The binder covered a stretch of target surface where the end of a helix, bearing exposed aromatic side chains, lay beside a cluster of charged residues and a largely hydrophobic strip. The target was a Thermofilum protein of the nucleotidyl transferase AbiEii/AbiGii toxin family, possibly a single domain of it, and the binder was a 68-residue minibinder with three helices. Nothing was measured at the bench: all structures and binding outcomes were computational predictions.

Target sequence: MLKPISVRLDEPLYGIPIVYLWGLDLKEALAEKLRAFYVRKSPRDLYDAWFLIHRGISIDLGLLEAKLQFYNLSFSTEEFFSAVTQIEDSWRAEMEPLIIGSLPSISEVKNTFLQVLGK

Starting binder sequence: SSEMIFRYFDKVKIGLRKGIAAEPDPQKKQLLQNALSSLESAKTEKDLRKADRKNSAAIDFVIEQYGQ

Co-folded model of the target and the binder:
Amino acid sequence: MLKPISVRLDEPLYGIPIVYLWGLDLKEALAEKLRAFYVRKSPRDLYDAWFLIHRGISIDLGLLEAKLQFYNLSFSTEEFFSAVTQIEDSWRAEMEPLIIGSLPSISEVKNTFLQVLGK
Amino acid sequence: SSEMIFRYFDKVKIGLRKGIAAEPDPQKKQLLQNALSSLESAKTEKDLRKADRKNSAAIDFVIEQYGQ
């Protein structure tokens, strides 16, 4: 099973995973997954963010904006959902091999973000 | 352990110096410099944790750009 909370876990600096040092900070992980999705539009990052939200983690928009600043971006709800639309046709094909158990439909994922981002 | 944590952030500081050298935007360069200064002044694991939390956007950026 691919773990949805691996932003700092999967990118260890010099072989030492950050989770080993601090334990897992789920608000940081959610913000980093959203930043990564916003920048590179990978379905895996969207899935990981969705999973964290379903585990009760809330989005820290201030932290997300601070991360996006380094990429010369600001957060727009409209641009976020445009990015979701861009990956809709590839969602099942890219995600199904990576997930053990059931994969939520892209509609379920979109509805989750409509609720938490104020729609 | 504390030694592992300090060794990890020694490597993060290397990435920050690379990021500072490469960054043309004065505001982002200052944020990277602030992160580096915070890590350089840290004497305990608690200091490192506080510095990492306070500067997480800058630190995560350089890990992505210059990490393995």

In the starting model, the binder's first helix lay against target Tyr14, Ile18, Leu21 and Trp22. Its second helix met target Gln69, Phe70 and Asn72. The third ran from target Trp22, past the charged cluster, to Phe70 and Tyr71. Each round was built on the best design so far and compared with it.

The first round changed lysine 11 to leucine, and the variant underperformed the starting design in silico. Lys11, in the binder's first helix, had rested against target Tyr14, whereas leucine only grazed target Leu2. The binder shifted, and its Phe9 and Asp52 lost their packing on target Trp22. A shorter, branched, uncharged side chain may have suited this position less well. Lysine stayed.

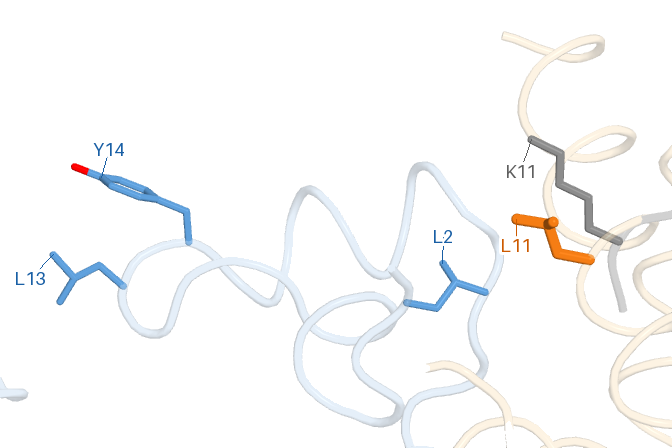
Lysine 11 to leucine near target Leu2, Leu13 and Tyr14, with the old side chain in gray, the new one in orange and target residues in blue. Here and below, any dashes link polar atoms that lie close in one sampled model; a bond that most other predictions lack is treated as absent in the text.

Changing arginine 53 to asparagine underperformed by a wide margin. From the third helix, Arg53 had formed a salt bridge with target Asp25. Asparagine has neither the charge nor the reach to replace it, which may have contributed, although the variant could not be placed reliably on the target. Arginine was kept.

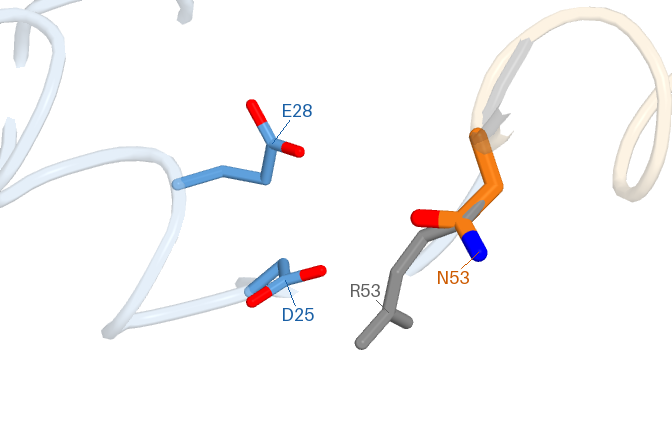
Arginine 53 to asparagine, laid onto the earlier design's pose, with target Asp25 and Glu28.

With glutamate 64 changed to aspartate, the design performed about the same in silico. Glu64, late in the third helix, had paired with target Arg35 while sitting near the like charge of target Glu32. The shorter acid kept the salt bridge, escaped that close approach and hydrogen-bonded to target Tyr71. However, the pose moved and binder Asp52 came off target Trp22, so gains and losses perhaps cancelled. The starting design remained the best so far.

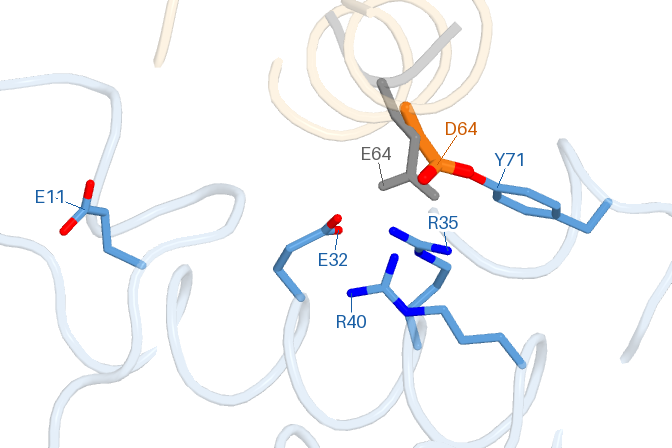
Glutamate 64 to aspartate among target Glu11, Glu32, Arg35, Arg40 and Tyr71.

Next came alanine 57 to histidine, which underperformed heavily. This third-helix alanine had nestled against target Ala66, Lys67 and Phe70, and with histidine there was no dependable binding arrangement. The large, polar ring was probably a poor fit for so close a contact. The change was dropped.

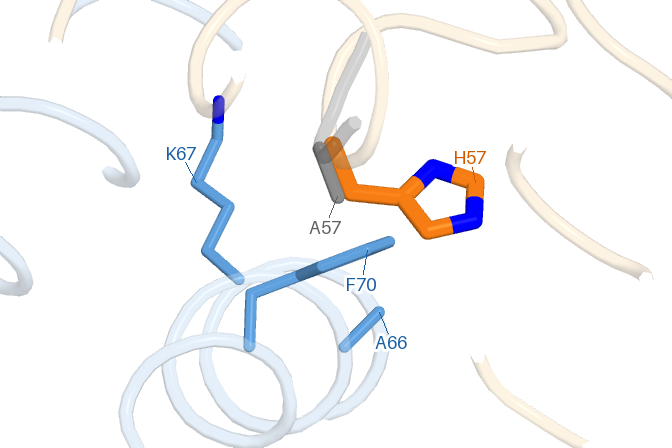
Alanine 57 to histidine beside target Ala66, Lys67 and Phe70.

One round combined lysine 11 to glutamate, valine 12 to alanine and leucine 31 to phenylalanine. It greatly underperformed the best design so far. Binder Lys11 had touched target Tyr14, Val12 had no stable partner, and Leu31 in the second helix had leaned on target Phe70. The variant's placement was uncertain, so charge reversal at 11 could not be separated from trimming at 12 or added bulk at 31. None was retained.

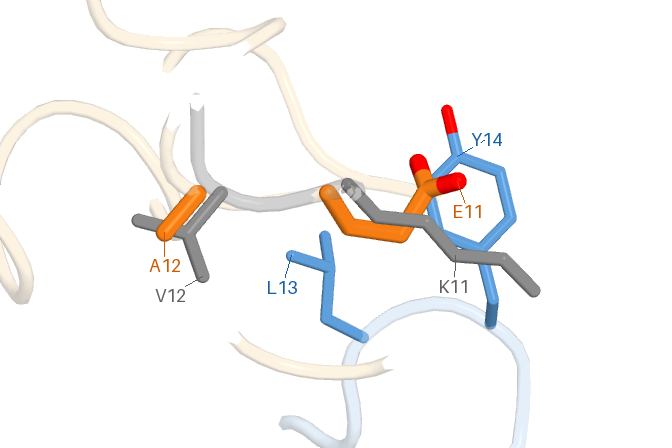
Lysine 11 to glutamate and valine 12 to alanine, laid onto the earlier design's pose, near target Leu13 and Tyr14.

Leucine 32 to glycine also underperformed severely in silico. Binder Leu32 had packed against target Phe70, and the glycine variant found no convincing pose. Glycine offers no side chain to cover an aromatic ring and tends to loosen helices, and either effect could have mattered. Leucine stayed in place.

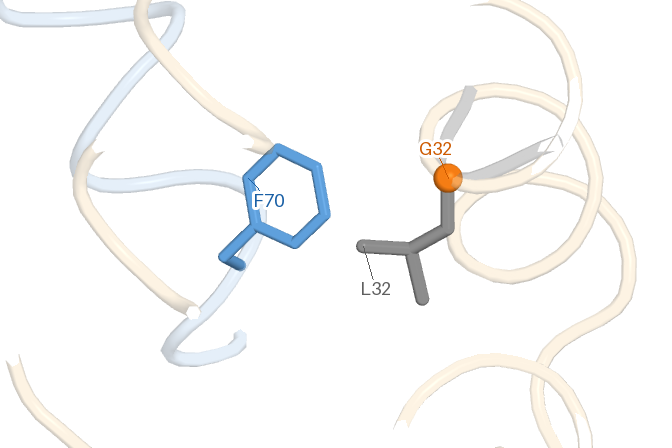
Leucine 32 to glycine, laid onto the earlier design's pose, next to target Phe70.

Glutamine 27 to histidine, lysine 28 to leucine and leucine 31 to threonine, all in the second helix, together underperformed the starting design. Binder Gln27 had only brushed target Gln69. Binder Lys28 had done much more, lying against target Gln69 and Phe70 while hydrogen-bonding to the Gln69 backbone and to Asn72, and binder Leu31 had also covered Phe70. None of the replacements held a lasting contact, and the binder adopted a different pose. Leucine cannot make lysine's side-chain hydrogen bonds and threonine offers little nonpolar surface, but the blame could not be divided. All three were discarded.

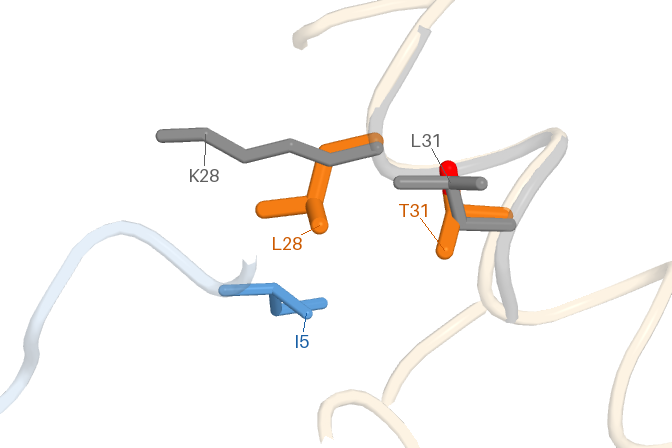
Lysine 28 to leucine and leucine 31 to threonine, with the old binder laid onto the new pose and target Ile5 drawn.

When aspartate 60 was changed to serine, the variant outperformed the starting design in silico. Asp60, in the third helix, had formed salt bridges with target Arg8 and Lys67, but it also pressed against target Glu32 and lay near Glu28, both negative like itself. Serine hydrogen-bonded to target Lys67 without bringing a charge. The pose shifted, costing binder Phe9 and Arg49 their packing on target Trp22 and binder Asp52 its salt bridge to target Arg8. Relief of repulsion apparently outweighed these losses. The Ser60 variant became the best design so far.

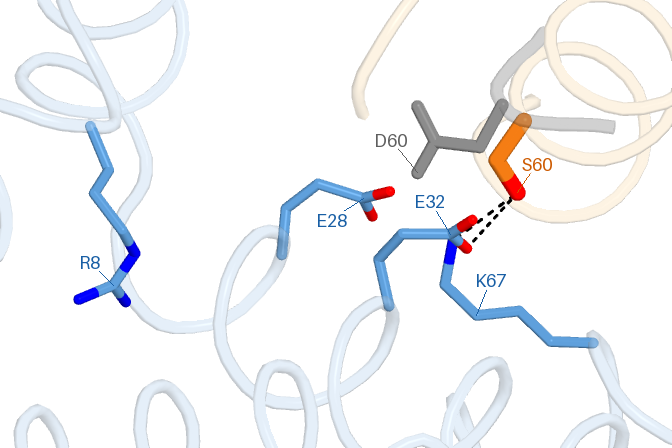
Aspartate 60 to serine among target Arg8, Glu28, Glu32 and Lys67.

On that background, tyrosine 8 to methionine, lysine 11 to asparagine and leucine 32 to histidine underperformed by a large margin. Binder Tyr8 now lay on target Leu13, Ile16 and Leu21, whereas methionine met Ile18 and Leu21. Binder Asn11 lost the contact with target Tyr14, and His32 still touched target Phe70, though with a more polar surface than leucine's. Poorer hydrophobic packing was a plausible cause, but no single change was isolated, and the set was dropped.

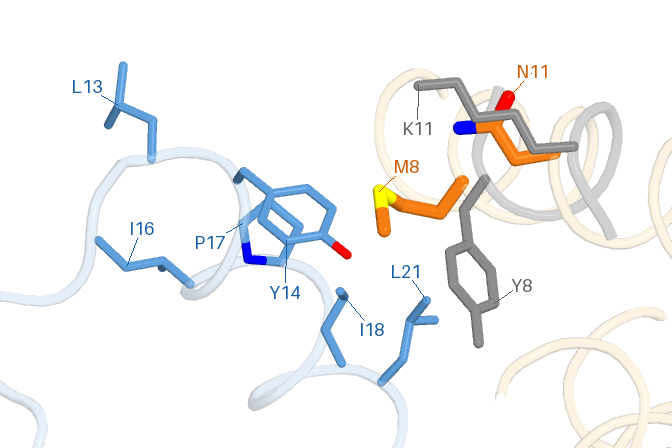
Tyrosine 8 to methionine and lysine 11 to asparagine near target Leu13, Tyr14, Ile16, Pro17, Ile18 and Leu21.

Lysine 11 to arginine left performance essentially level in silico. Arginine did not keep lysine's contact with target Tyr14. In the shifted pose, though, binder Ile5 and Arg49 packed on target Trp22, and binder Asp52 regained its salt bridge with target Arg8. Set beside the leucine result, this suggested that a long, positive side chain mattered more here than the Tyr14 contact itself. Lysine was retained.

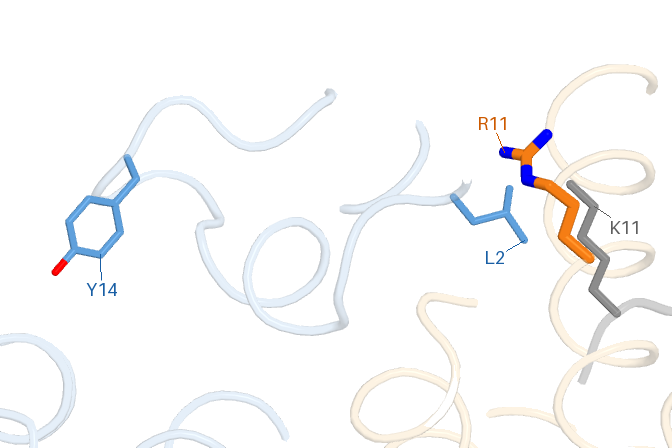
Lysine 11 to arginine near target Leu2 and Tyr14.

A further round changed isoleucine 5 to methionine, glutamate 45 to serine and tyrosine 66 to asparagine, and it underperformed the Ser60 design. Binder position 5 moved from target Leu21 to Trp22, position 45 had no regular contact before or after, and position 66 lost a faint touch on target Tyr14. The pose shifted and binder Arg53 recovered its salt bridge with target Asp25. These exchanges did not clearly explain the decline, and none of the changes was kept.

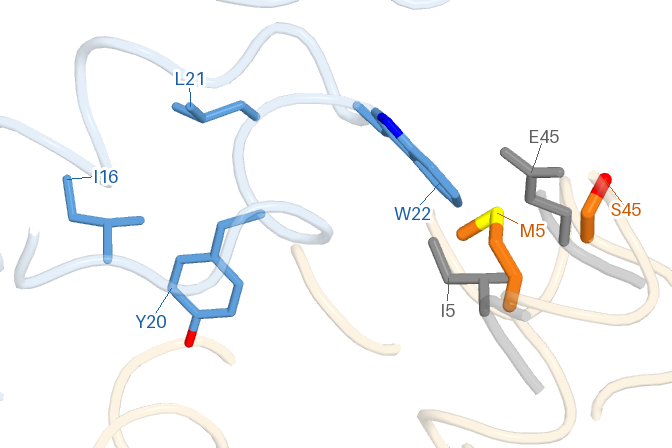
Isoleucine 5 to methionine and glutamate 45 to serine, with target Ile16, Tyr20, Leu21 and Trp22.

Marked underperformance followed tyrosine 8 to isoleucine, alanine 57 to valine and alanine 58 to leucine. Binder Tyr8 had covered target Leu13, Ile16 and Leu21. Binder Ala57 had fitted against target Ala66, Lys67 and Phe70, with Ala58 also on Phe70. The variant gave no trustworthy pose. Branched side chains may have crowded that ring, although the loss of the aromatic residue at binder position 8 could also have contributed. The Ser60 design stood.

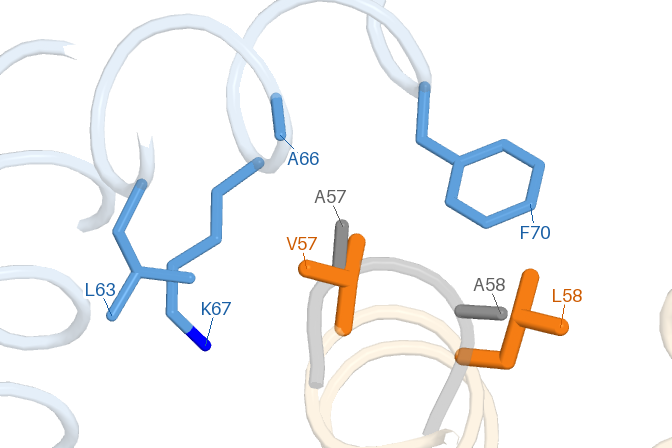
Alanine 57 to valine and alanine 58 to leucine facing target Leu63, Ala66, Lys67 and Phe70.

Lysine 11 to glutamate, alanine 58 to glutamate and phenylalanine 61 to tyrosine jointly underperformed in silico, again by a lot. Binder Glu11 let go of target Tyr14. Binder Glu58 still touched target Phe70, and Tyr61 kept phenylalanine's packing on target Phe70 and Tyr71, but the pose shifted and binder Ala57 lost Phe70. A charge and a hydroxyl beside these rings may have disturbed the fit, though the three effects could not be separated. The changes were set aside.

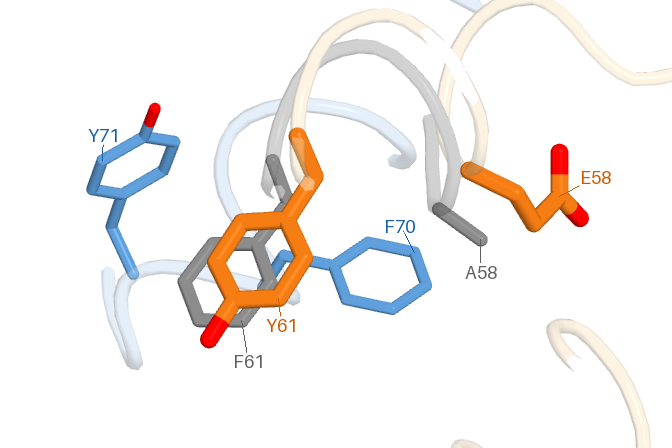
Phenylalanine 61 to tyrosine and alanine 58 to glutamate against target Phe70 and Tyr71.

Changing arginine 53 to methionine underperformed the best design so far. In this background neither residue had a persistent target contact, and the shifted binder even regained packing of its Phe9 and Arg49 on target Trp22. The contacts therefore did not explain the result. Both methionine and the earlier asparagine removed a positive charge, which hinted at a broader electrostatic role. Arginine stayed.

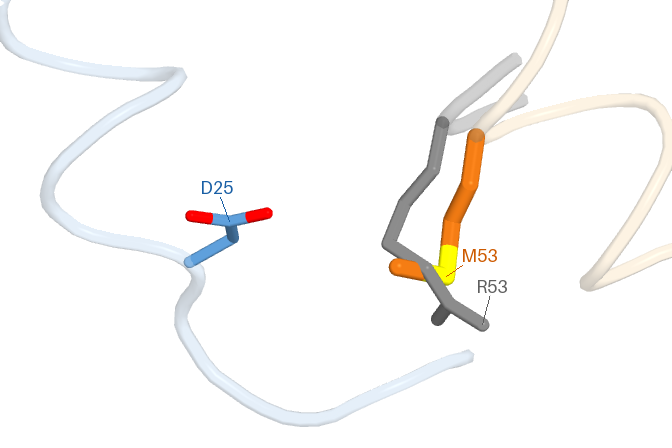
Arginine 53 to methionine near target Asp25.

The variant with lysine 28 changed to aspartate underperformed sharply. Binder Lys28 had stretched along target Gln69 and Phe70 to hydrogen-bond with the Gln69 backbone and Asn72, while the aspartate variant could not be positioned with any certainty. Backbone carbonyls at a helix end suit a positive hydrogen-bond donor, and a short acid probably could neither reach nor satisfy them. Lysine was kept.

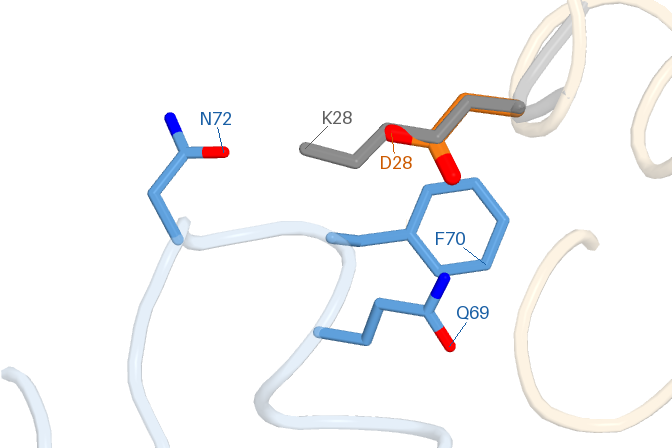
Lysine 28 to aspartate, laid onto the earlier design's pose, with target Gln69, Phe70 and Asn72.

Tyrosine 8 to phenylalanine, serine 38 to alanine and alanine 57 to proline together outperformed the Ser60 design in silico. Binder Phe8 packed on target Tyr14 in place of Leu13, Ile16 and Leu21, and position 38 remained without a steady partner. Binder Pro57 kept alanine's contacts with target Ala66, Lys67 and Phe70 and added Leu63, while binder Ser56 gained a hydrogen bond to target Lys67. Proline often strains a helix, but its compact nonpolar ring may have filled a space that suited histidine poorly. No change could be credited alone, and all three were carried forward.

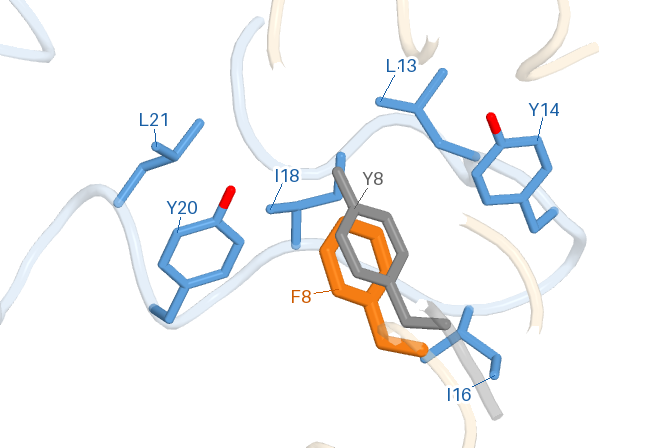
Tyrosine 8 to phenylalanine near target Leu13, Tyr14, Ile16, Ile18, Tyr20 and Leu21.

That variant was the best overall. Carrying Phe8, Ala38, Pro57 and Ser60, it far outperformed the starting design in silico, and its interface was predicted with confidence.

Final binder sequence: SSEMIFRFFDKVKIGLRKGIAAEPDPQKKQLLQNALSALESAKTEKDLRKADRKNSPAISFVIEQYGQ

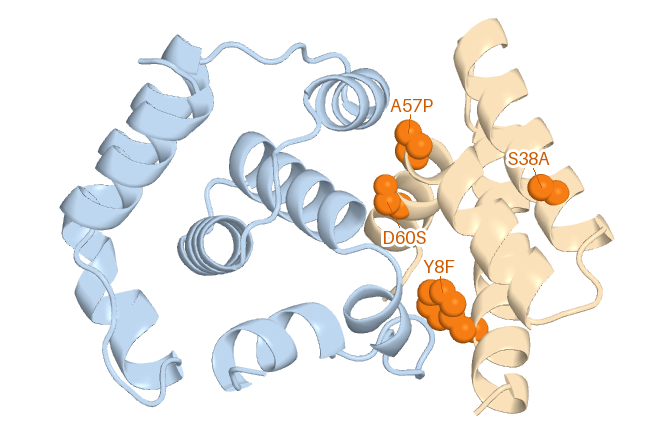
The whole final complex, with the target in pale blue, the binder in pale orange and side chains that differ from the start as orange spheres.

The predictions favored a binder built around target Phe70, which was enclosed by binder Lys28, Leu31, Leu32, Pro57, Ala58 and Phe61, the last also covering target Tyr71. The preferred arrangement had a long, positive donor at 28 for target Gln69 and Asn72, leucines at 31 and 32, compact nonpolar residues at 57 and 58, and an aromatic ring at 61. At the charged cluster, the models favored a small, neutral hydrogen-bonding residue at 60: in the final design, binder Ser60 linked target Glu32 and Lys67, and Ser56 linked target Glu28 and Lys67. Either acid at binder position 64 paired with target Arg35, and the final glutamate also reached Arg40. On the hydrophobic strip, binder Phe8, Lys11 and Val12 gathered around target Tyr14, and binder Ile63 rested on target Leu13, whereas regained packing on target Trp22 brought no predicted advantage. The predictions argued against an acid at binder position 28 or 60, glycine at 32, a large polar ring at 57, and loss of the positive side chains at 11 and 53.